The target was a Bacteroidota protein containing an Activator of Hsp90 ATPase homologue 1/2-like C-terminal domain. Its binding site combined a methionine-rich helix, strands bearing aromatic side chains, and loops that supplied a largely polar rim.

Target sequence: MTQIQVTANIQASIQQVWDCWTQAEHVKHWNFASEDWHCPEAQNTLKEGKEFHYTMAAKDGSFSFDFWGTFTQIDPLKNLEITLGDGRRVSVQFVTEGEGVWVKESFEPESQNPEEMQKMGWQMILDNFKKYVESIS

The starting design was a 69-residue helical minibinder: LTEFDKLIFENALEKAKEFGDEVYEEVKKAIENNERRKEIKKAIKNVFKKNGVLTEKLLRYLFYTAYAQ

The predicted pose of the binder on its target:
């Protein structure tokens, strides 16, 4: 099983990092790769077997789509396992180290785009998450 | 142009091969004849549209690819 990994060290408490990742109101502020995009709607039920749905939209109004998946395992403050709407698996680990938290996001690549391109895009969103969390902490 | 922009445009050119040599050359010219990210993206989109191959799925994979599904 091939997975691509992106990571970031977040200078915030584990509780703050977890809340920002898992609460839809926070997700809307960080879940985009560049300023051309925004996440105008987000909803989830943080329970095993339940879904999340995040609307990814170009700010100029030209295109939007639903990024969605199912939580398959939830270990509070430590780990999320997810199956995306197209069947690809994602794992998110949270590791407290000193005064920071390492977020380690592993995903199965899709076959349409180069893996380097996918990694760069996922890393950009994770970097935006870091920026958001640290800005409110 | 960022490194990510270059990867996006190279990927678009590679995908153009699936639609034939004429589409490939038109996309190549769109990349070569424009300098700004926004103009290049628009020109590529127009090539696929004029050749009847632009879909929402292709557009998503070309330019809006973080989390493509």
């Amino acid at each position: 099983m091939t997975q691509i990994q992106v990571t970031a060290n977040i200078q915030a408490s584990i509780q703050q990092v977890w809340d920002c990742w898992t609460q839809a109101e926070h997700v809307k502020h960080w879940n985009f790769a560049s300023e051309d995009w925004h996440c105008p709607e987000a909803q989830n039920t943080l329970k095993e077997g339940k879904e999340f749905h995040y609307t990814m939209a170009a700010k100029d109004g030209s295109f939007s789509f639903d990024f969605w998946g199912t939580f398959t395992q939830i270990d509070p403050l430590k780990n999320l396992e997810i199956t995306l709407g197209d069947g690809r698996r994602v794992s998110v680990q949270f590791v407290t180290e000193g005064e920071g938290v390492w977020v380690k996001e592993s995903f199965e690549p899709e076959s349409q785009n180069p893996e380097e391109m996918q990694k760069m895009g996922w890393q950009m969103i994770l970097d935006n998450f870091k920026k958001y969390v640290e800005s409110i902490s | 142009l960022t490194e990510f922009d270059k990867l996006i445009f190279e990927n678009a050119l590679e995908k153009a091969k699936e639609f034939g040599d004429e589409v490939y050359e038109e996309v190549k010219k769109a990349i070569e004849n424009n300098e700004r990210r926004k103009e290049i993206k628009k020109a590529i989109k127009n090539v696929f549209k004029k050749n009847g191959v632009l879909t929402e799925k292709l557009l998503r994979y070309l330019f809006y690819t973080a989390y493509a599904q």

The binder's first helix lay against target M117, M120 and M124, its fourth helix met target F63, and its C-terminal loop, residues 64 to 69, ran between the target's helix and strands. All structures and binding effects described here were computed rather than measured.

## Mutant 1: F4->G + A66->D + Y67->I

The predicted consequence of F4->G + A66->D + Y67->I was weaker binding than the start. Binder F4 had covered target M117, M120, G121 and M124, A66 had rested on target G121 and I125, and Y67 had sat among aromatic and aliphatic side chains. The mutant could not be placed reliably. Losing the rings and putting a charge against a nonpolar surface could each have hurt, but their effects were not separable.

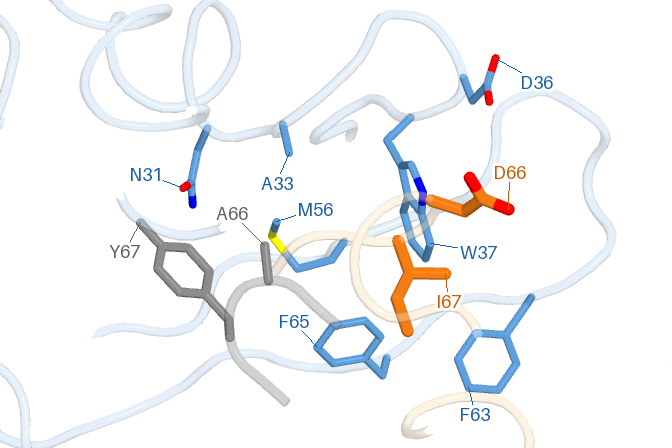
Binder Y67->I and A66->D laid onto the earlier pose near target N31, A33, W37 and M56, with old side chains gray, new ones orange and target residues blue. These views use one predicted model apiece and draw its polar contacts as dashes; a bond that most other predictions lack is treated as absent in the text.

## Mutant 2: Y67->L

The Y67->L variant underperformed the starting design in modelled binding. The tyrosine had hydrogen-bonded to target N31 and nestled among target M56, F67, W122 and I125; with leucine, no trustworthy pose emerged. Hydrophobicity alone was apparently insufficient, perhaps because leucine lacks the reach, flat face and hydroxyl of tyrosine.

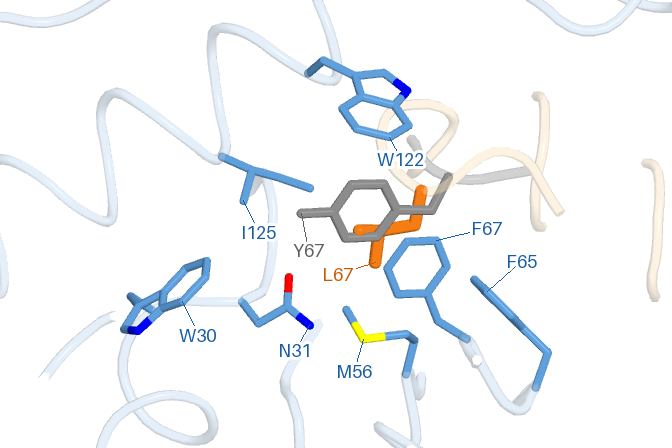
Binder Y67->L among target N31, M56, F67, W122 and I125.

## Mutant 3: Y61->R

Predicted binding with Y61->R held about level, and the mutation was not kept. On the fourth helix, Y61 had leaned against target Q112 and N113. Arginine still touched Q112 and made a backbone hydrogen bond with N113, suggesting that this polar edge could accommodate either long side chain.

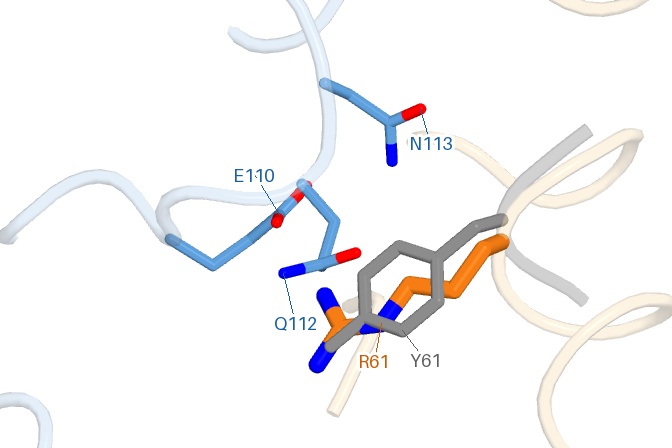
Binder Y61->R beside target E110, Q112 and N113.

## Mutant 4: Q69->F

Introducing Q69->F lowered the computed binding. The binder's terminal glutamine had lain against target F67 and D86 and hydrogen-bonded to the backbone of target W68. The mutant's placement was uncertain, but a phenyl ring offers no comparable hydrogen bond and probably made a poor neighbour for the aspartate.

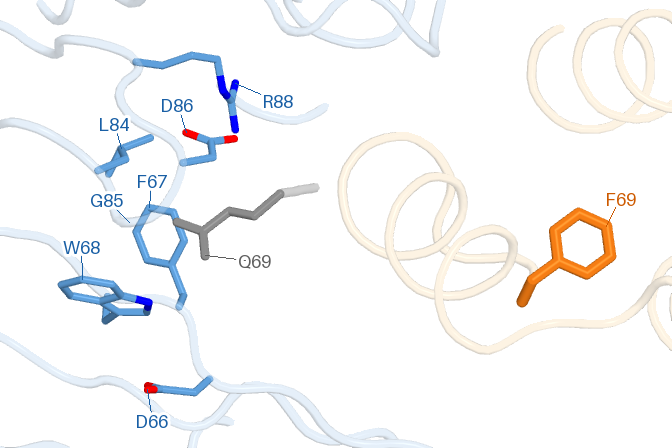
Binder Q69->F laid onto the earlier pose, near target F67, W68, D86 and R88.

## Mutant 5: F63->M + Y64->W + A66->V

For F63->M + Y64->W + A66->V, binding was expected to fall. The binder's F63, ending the fourth helix, had only grazed target W37, whereas Y64 had packed against it and A66 against target G121 and I125. Enlarging both loop residues may have crowded the site, but without a dependable pose no single mutation could be blamed. The starting design remained the best so far.

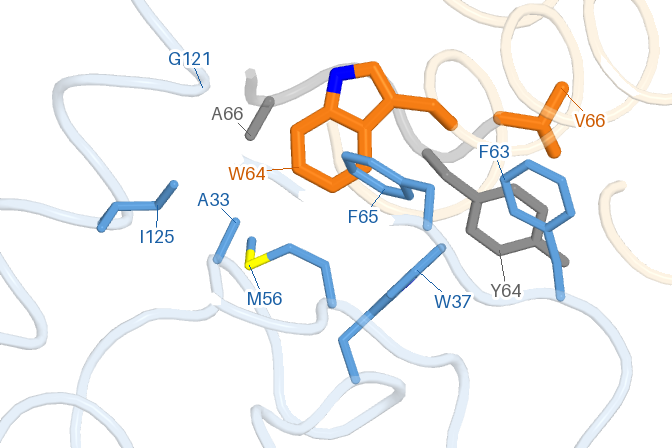
Binder Y64->W and A66->V with target A33, W37, G121 and I125.

## Mutant 6: T65->P

The modelled consequence of T65->P was much stronger binding, and this became the best design so far. Threonine and proline both rested on target M117, so that contact did not explain the gain. Proline restricts the backbone, and it plausibly held the C-terminal loop in a shape suited to the site, reducing the cost of ordering it.

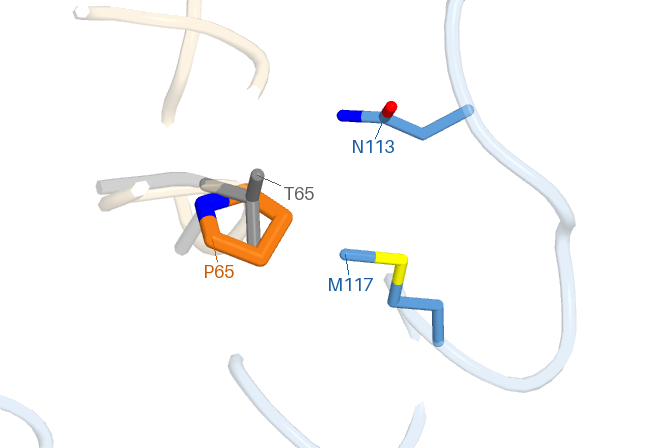
Binder T65->P beside target N113 and M117.

## Mutant 7: L7->F + E56->K + Y64->K

The L7->F + E56->K + Y64->K variant fell short of the P65 design in predicted binding. It also sat differently on the target. Binder L7, on the first helix, had touched target M117 and M120, but F7 lay among target F32, A33, W37, M56, F65 and I125, largely where binder Y64 had been. Neither lysine found a stable partner, so the contact of binder E56 with target F63 also went. The new ring apparently did not compensate for the arrangement it replaced.

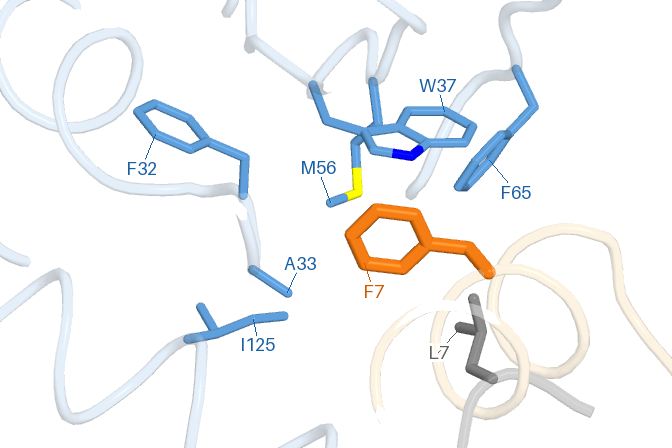
Binder L7->F near target F32, W37, M56 and F65, with the earlier binder laid onto the mutant's pose.

## Mutant 8: E3->G + Y64->I + Q69->K

Computed binding with E3->G + Y64->I + Q69->K worsened sharply. Binder E3 had merely brushed target M120, but Y64 had packed against target W37, M56 and F65 while hydrogen-bonding to the backbone of target A33. No convincing pose remained. Losing that ring, together with the bond from binder Q69 to target W68, was a likely cause, although glycine could also have frayed the first helix.

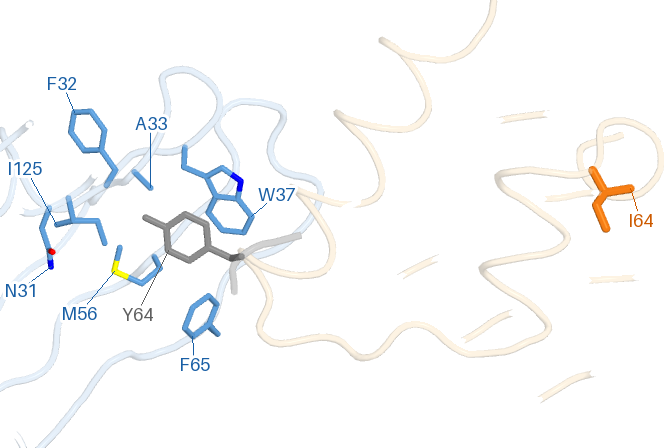
Binder Y64->I laid onto the earlier pose, among target A33, W37, M56 and F65.

## Mutant 9: F4->V + N11->M + K45->H

Introducing F4->V + N11->M + K45->H greatly lowered predicted binding and left the pose unresolved. Binder F4 had covered target M120, G121 and M124, N11 had hydrogen-bonded to target N113, and K45, on the third helix, to target S62. Valine has less reach than phenylalanine, methionine lacks the amide, and histidine is shorter than lysine, so any of them could have contributed.

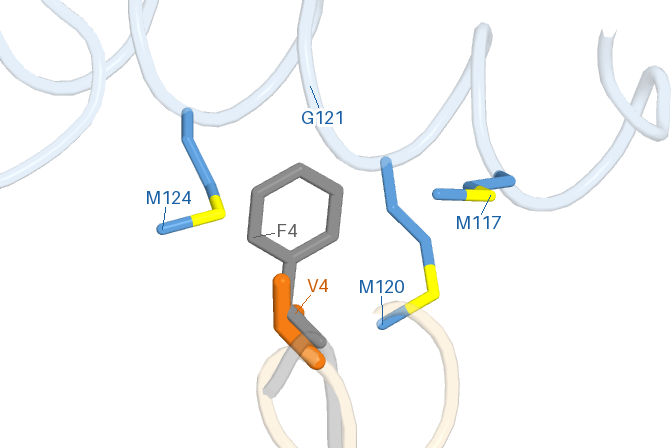
Binder F4->V laid onto the earlier pose, against target M117, M120, G121 and M124.

## Mutant 10: P65->G

For P65->G, the expectation was a fall in binding. Glycine only skimmed target N113, M117 and Q118, where proline had packed against M117. Farther away, binder K15 lost its hydrogen bond to the target's Q112 backbone, and binder Q69 came off target F67. These distant losses fitted the idea that a stiff loop helped seat the whole binder, and proline stayed.

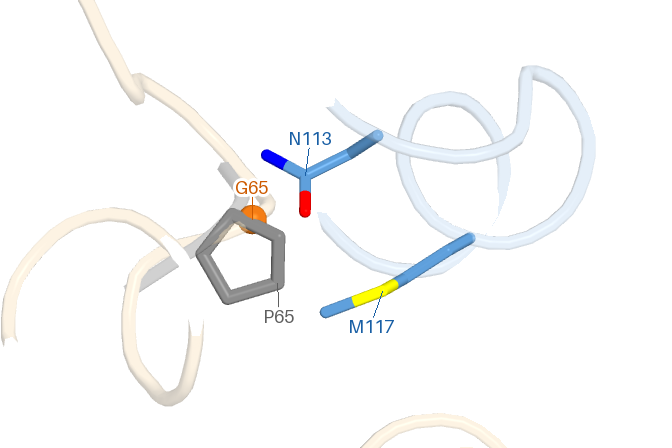
Binder P65->G next to target N113 and M117.

## Mutant 11: A68->R

The computed consequence of A68->R was far weaker binding. This loop alanine had made a backbone hydrogen bond with target R88, and the mutant had no credible pose. Since arginine retains the same backbone groups, the side chain was the probable trouble, through its bulk or through a positive charge near R88.

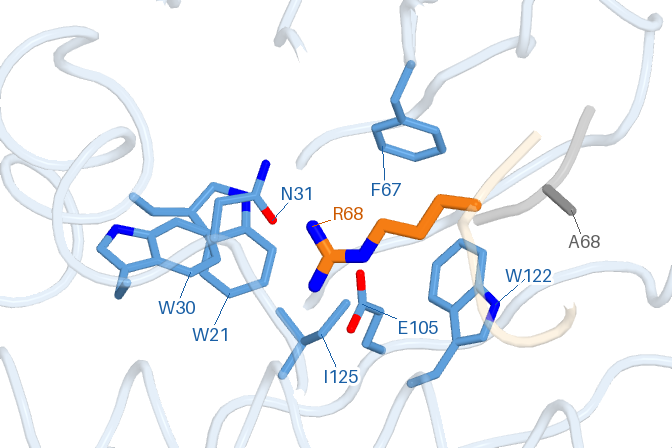
Binder A68->R laid onto the earlier pose, among target W30, F67, E105 and W122.

## Mutant 12: K29->E

The K29->E variant outperformed the best design so far in predicted binding and was carried forward, with P65. Neither residue at this second-helix position made lasting contact with the target, so the interface offered no explanation. The charge reversal might have helped the binder's own fold or its long-range electrostatics.

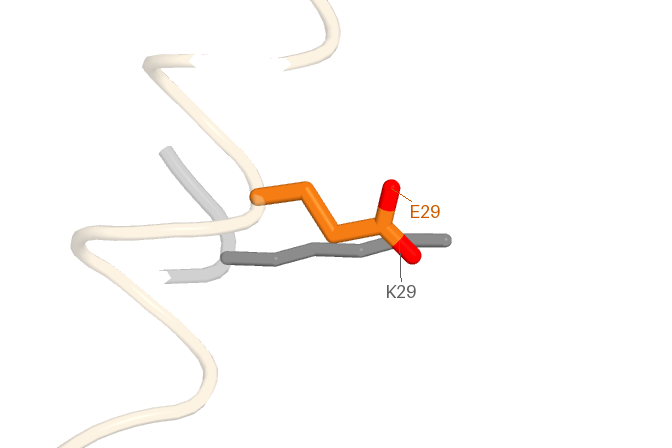
Binder K29->E, with no target residue near enough to draw.

## Mutant 13: Y64->E + A68->Q + Q69->N

Modelled binding with Y64->E + A68->Q + Q69->N worsened greatly, and the binder could not be positioned with confidence. A carboxylate replaced the ring that had met target W37 and F65, a larger residue replaced the alanine bonded to target R88, and the amide that had reached target W68 was shortened. Each was a plausible liability, though none was tested alone.

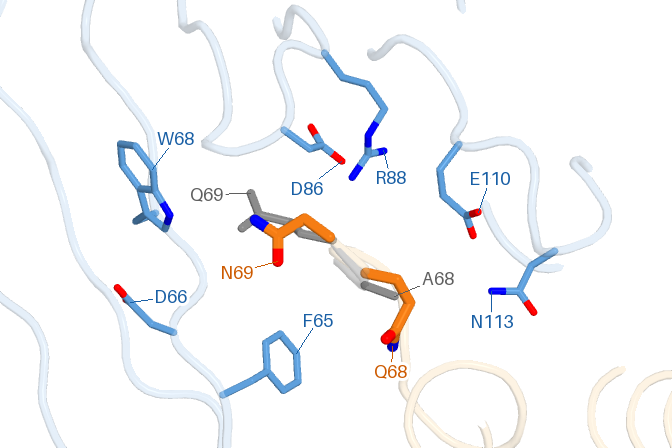
Binder Q69->N and A68->Q near target W68, D86 and R88.

## Mutant 14: E3->K + K15->Y + A66->T

Introducing E3->K + K15->Y + A66->T reduced the expected binding. Yet K3 formed a salt bridge with target E116 and packed against M120, Y15 hydrogen-bonded to target Q112, whose backbone K15 had engaged, and T66 added target W122 to its neighbours G121 and I125. Binder F4 also picked up target M117. These contacts did not account for the loss; burial of threonine's hydroxyl was one possible hidden cost.

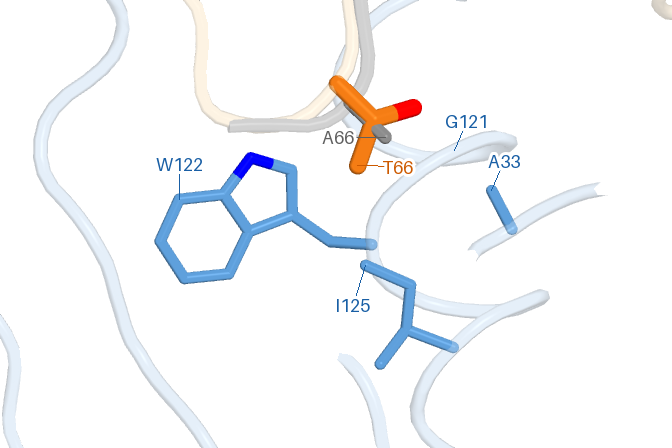
Binder A66->T among target A33, G121, W122 and I125.

## Mutant 15: E18->K

For E18->K, binding was expected to stay about the same, and the P65, E29 design remained the best so far. This first-helix position had no persistent target partner with either charge. Elsewhere, binder K15 gained a hydrogen bond to target N113 while binder R60 left target F65, changes that may have offset each other.

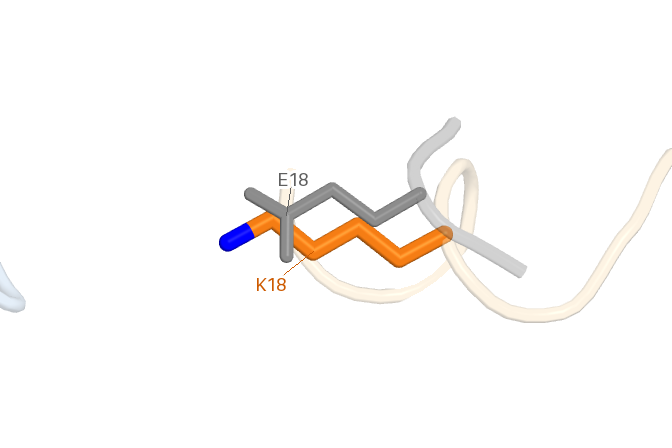
Binder E18->K, with no target residue within drawing range.

## Mutant 16: E18->K + N51->H + A66->V

The predicted consequence of E18->K + N51->H + A66->V was stronger binding, and all three mutations were kept. Positions 18 and 51, the latter on the third helix, made no sustained target contact before or after. V66 retained target G121 and I125 and also reached A33. Binder F4 gained target M117, and binder K15 and Y61 gained contacts with target N113, while binder K41 lost its salt bridge to target D36 and binder R60 left target F65.

Since E18->K alone had been neutral, a snugger nonpolar fit at position 66 was an attractive explanation. However, valine was never tested alone and had also appeared in the unsuccessful fifth mutant, so the credit belonged to the combination.

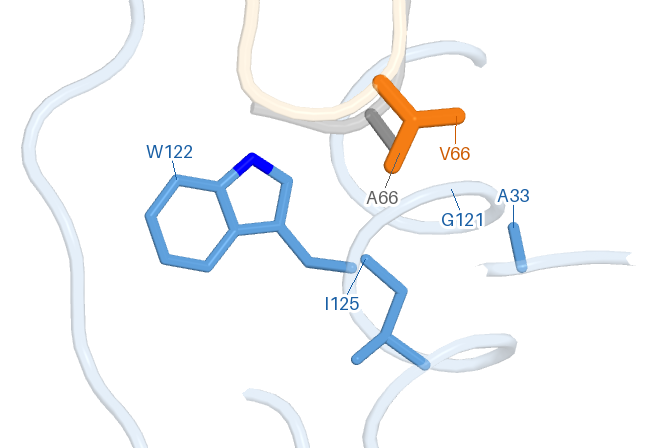
Binder A66->V among target A33, G121, W122 and I125.

## What the predictions favored

The best design overall carried E18->K + K29->E + N51->H + T65->P + A66->V. It had a confidently modelled interface and was predicted to bind far better than the start.

Final sequence: LTEFDKLIFENALEKAKKFGDEVYEEVKEAIENNERRKEIKKAIKNVFKKHGVLTEKLLRYLFYPVYAQ

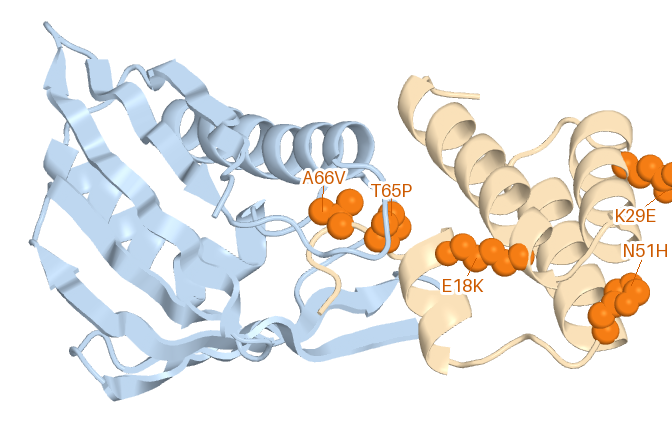
The whole final complex, with the target pale blue, the binder pale orange and side chains that differ from the start as orange spheres.

The predictions favored a stiff, closely fitted C-terminal loop on the binder. Proline at 65, against target M117, gave the clearest single gain. Around it they favored tyrosine at 64 against target W37, a small nonpolar residue at 66 over target G121 and I125, and tyrosine at 67 among target M56, F67, W122 and I125. Alanine at 68 and glutamine at 69 maintained the hydrogen bonds to target R88 and W68.

On the binder's first helix, the favored arrangement placed hydrophobic F4 and L7 on the target's methionines and polar N11 and K15 at target Q112 and N113, although these positions were only mutated in combinations. Binder position 61 tolerated arginine, and glutamate was preferred at 29, away from the interface.

The predictions argued most directly against glycine at binder position 65, leucine at 67, arginine at 68 and phenylalanine at 69. Less certainly, they also disfavored shrinking F4, replacing Y64, or putting a polar or charged side chain at 66.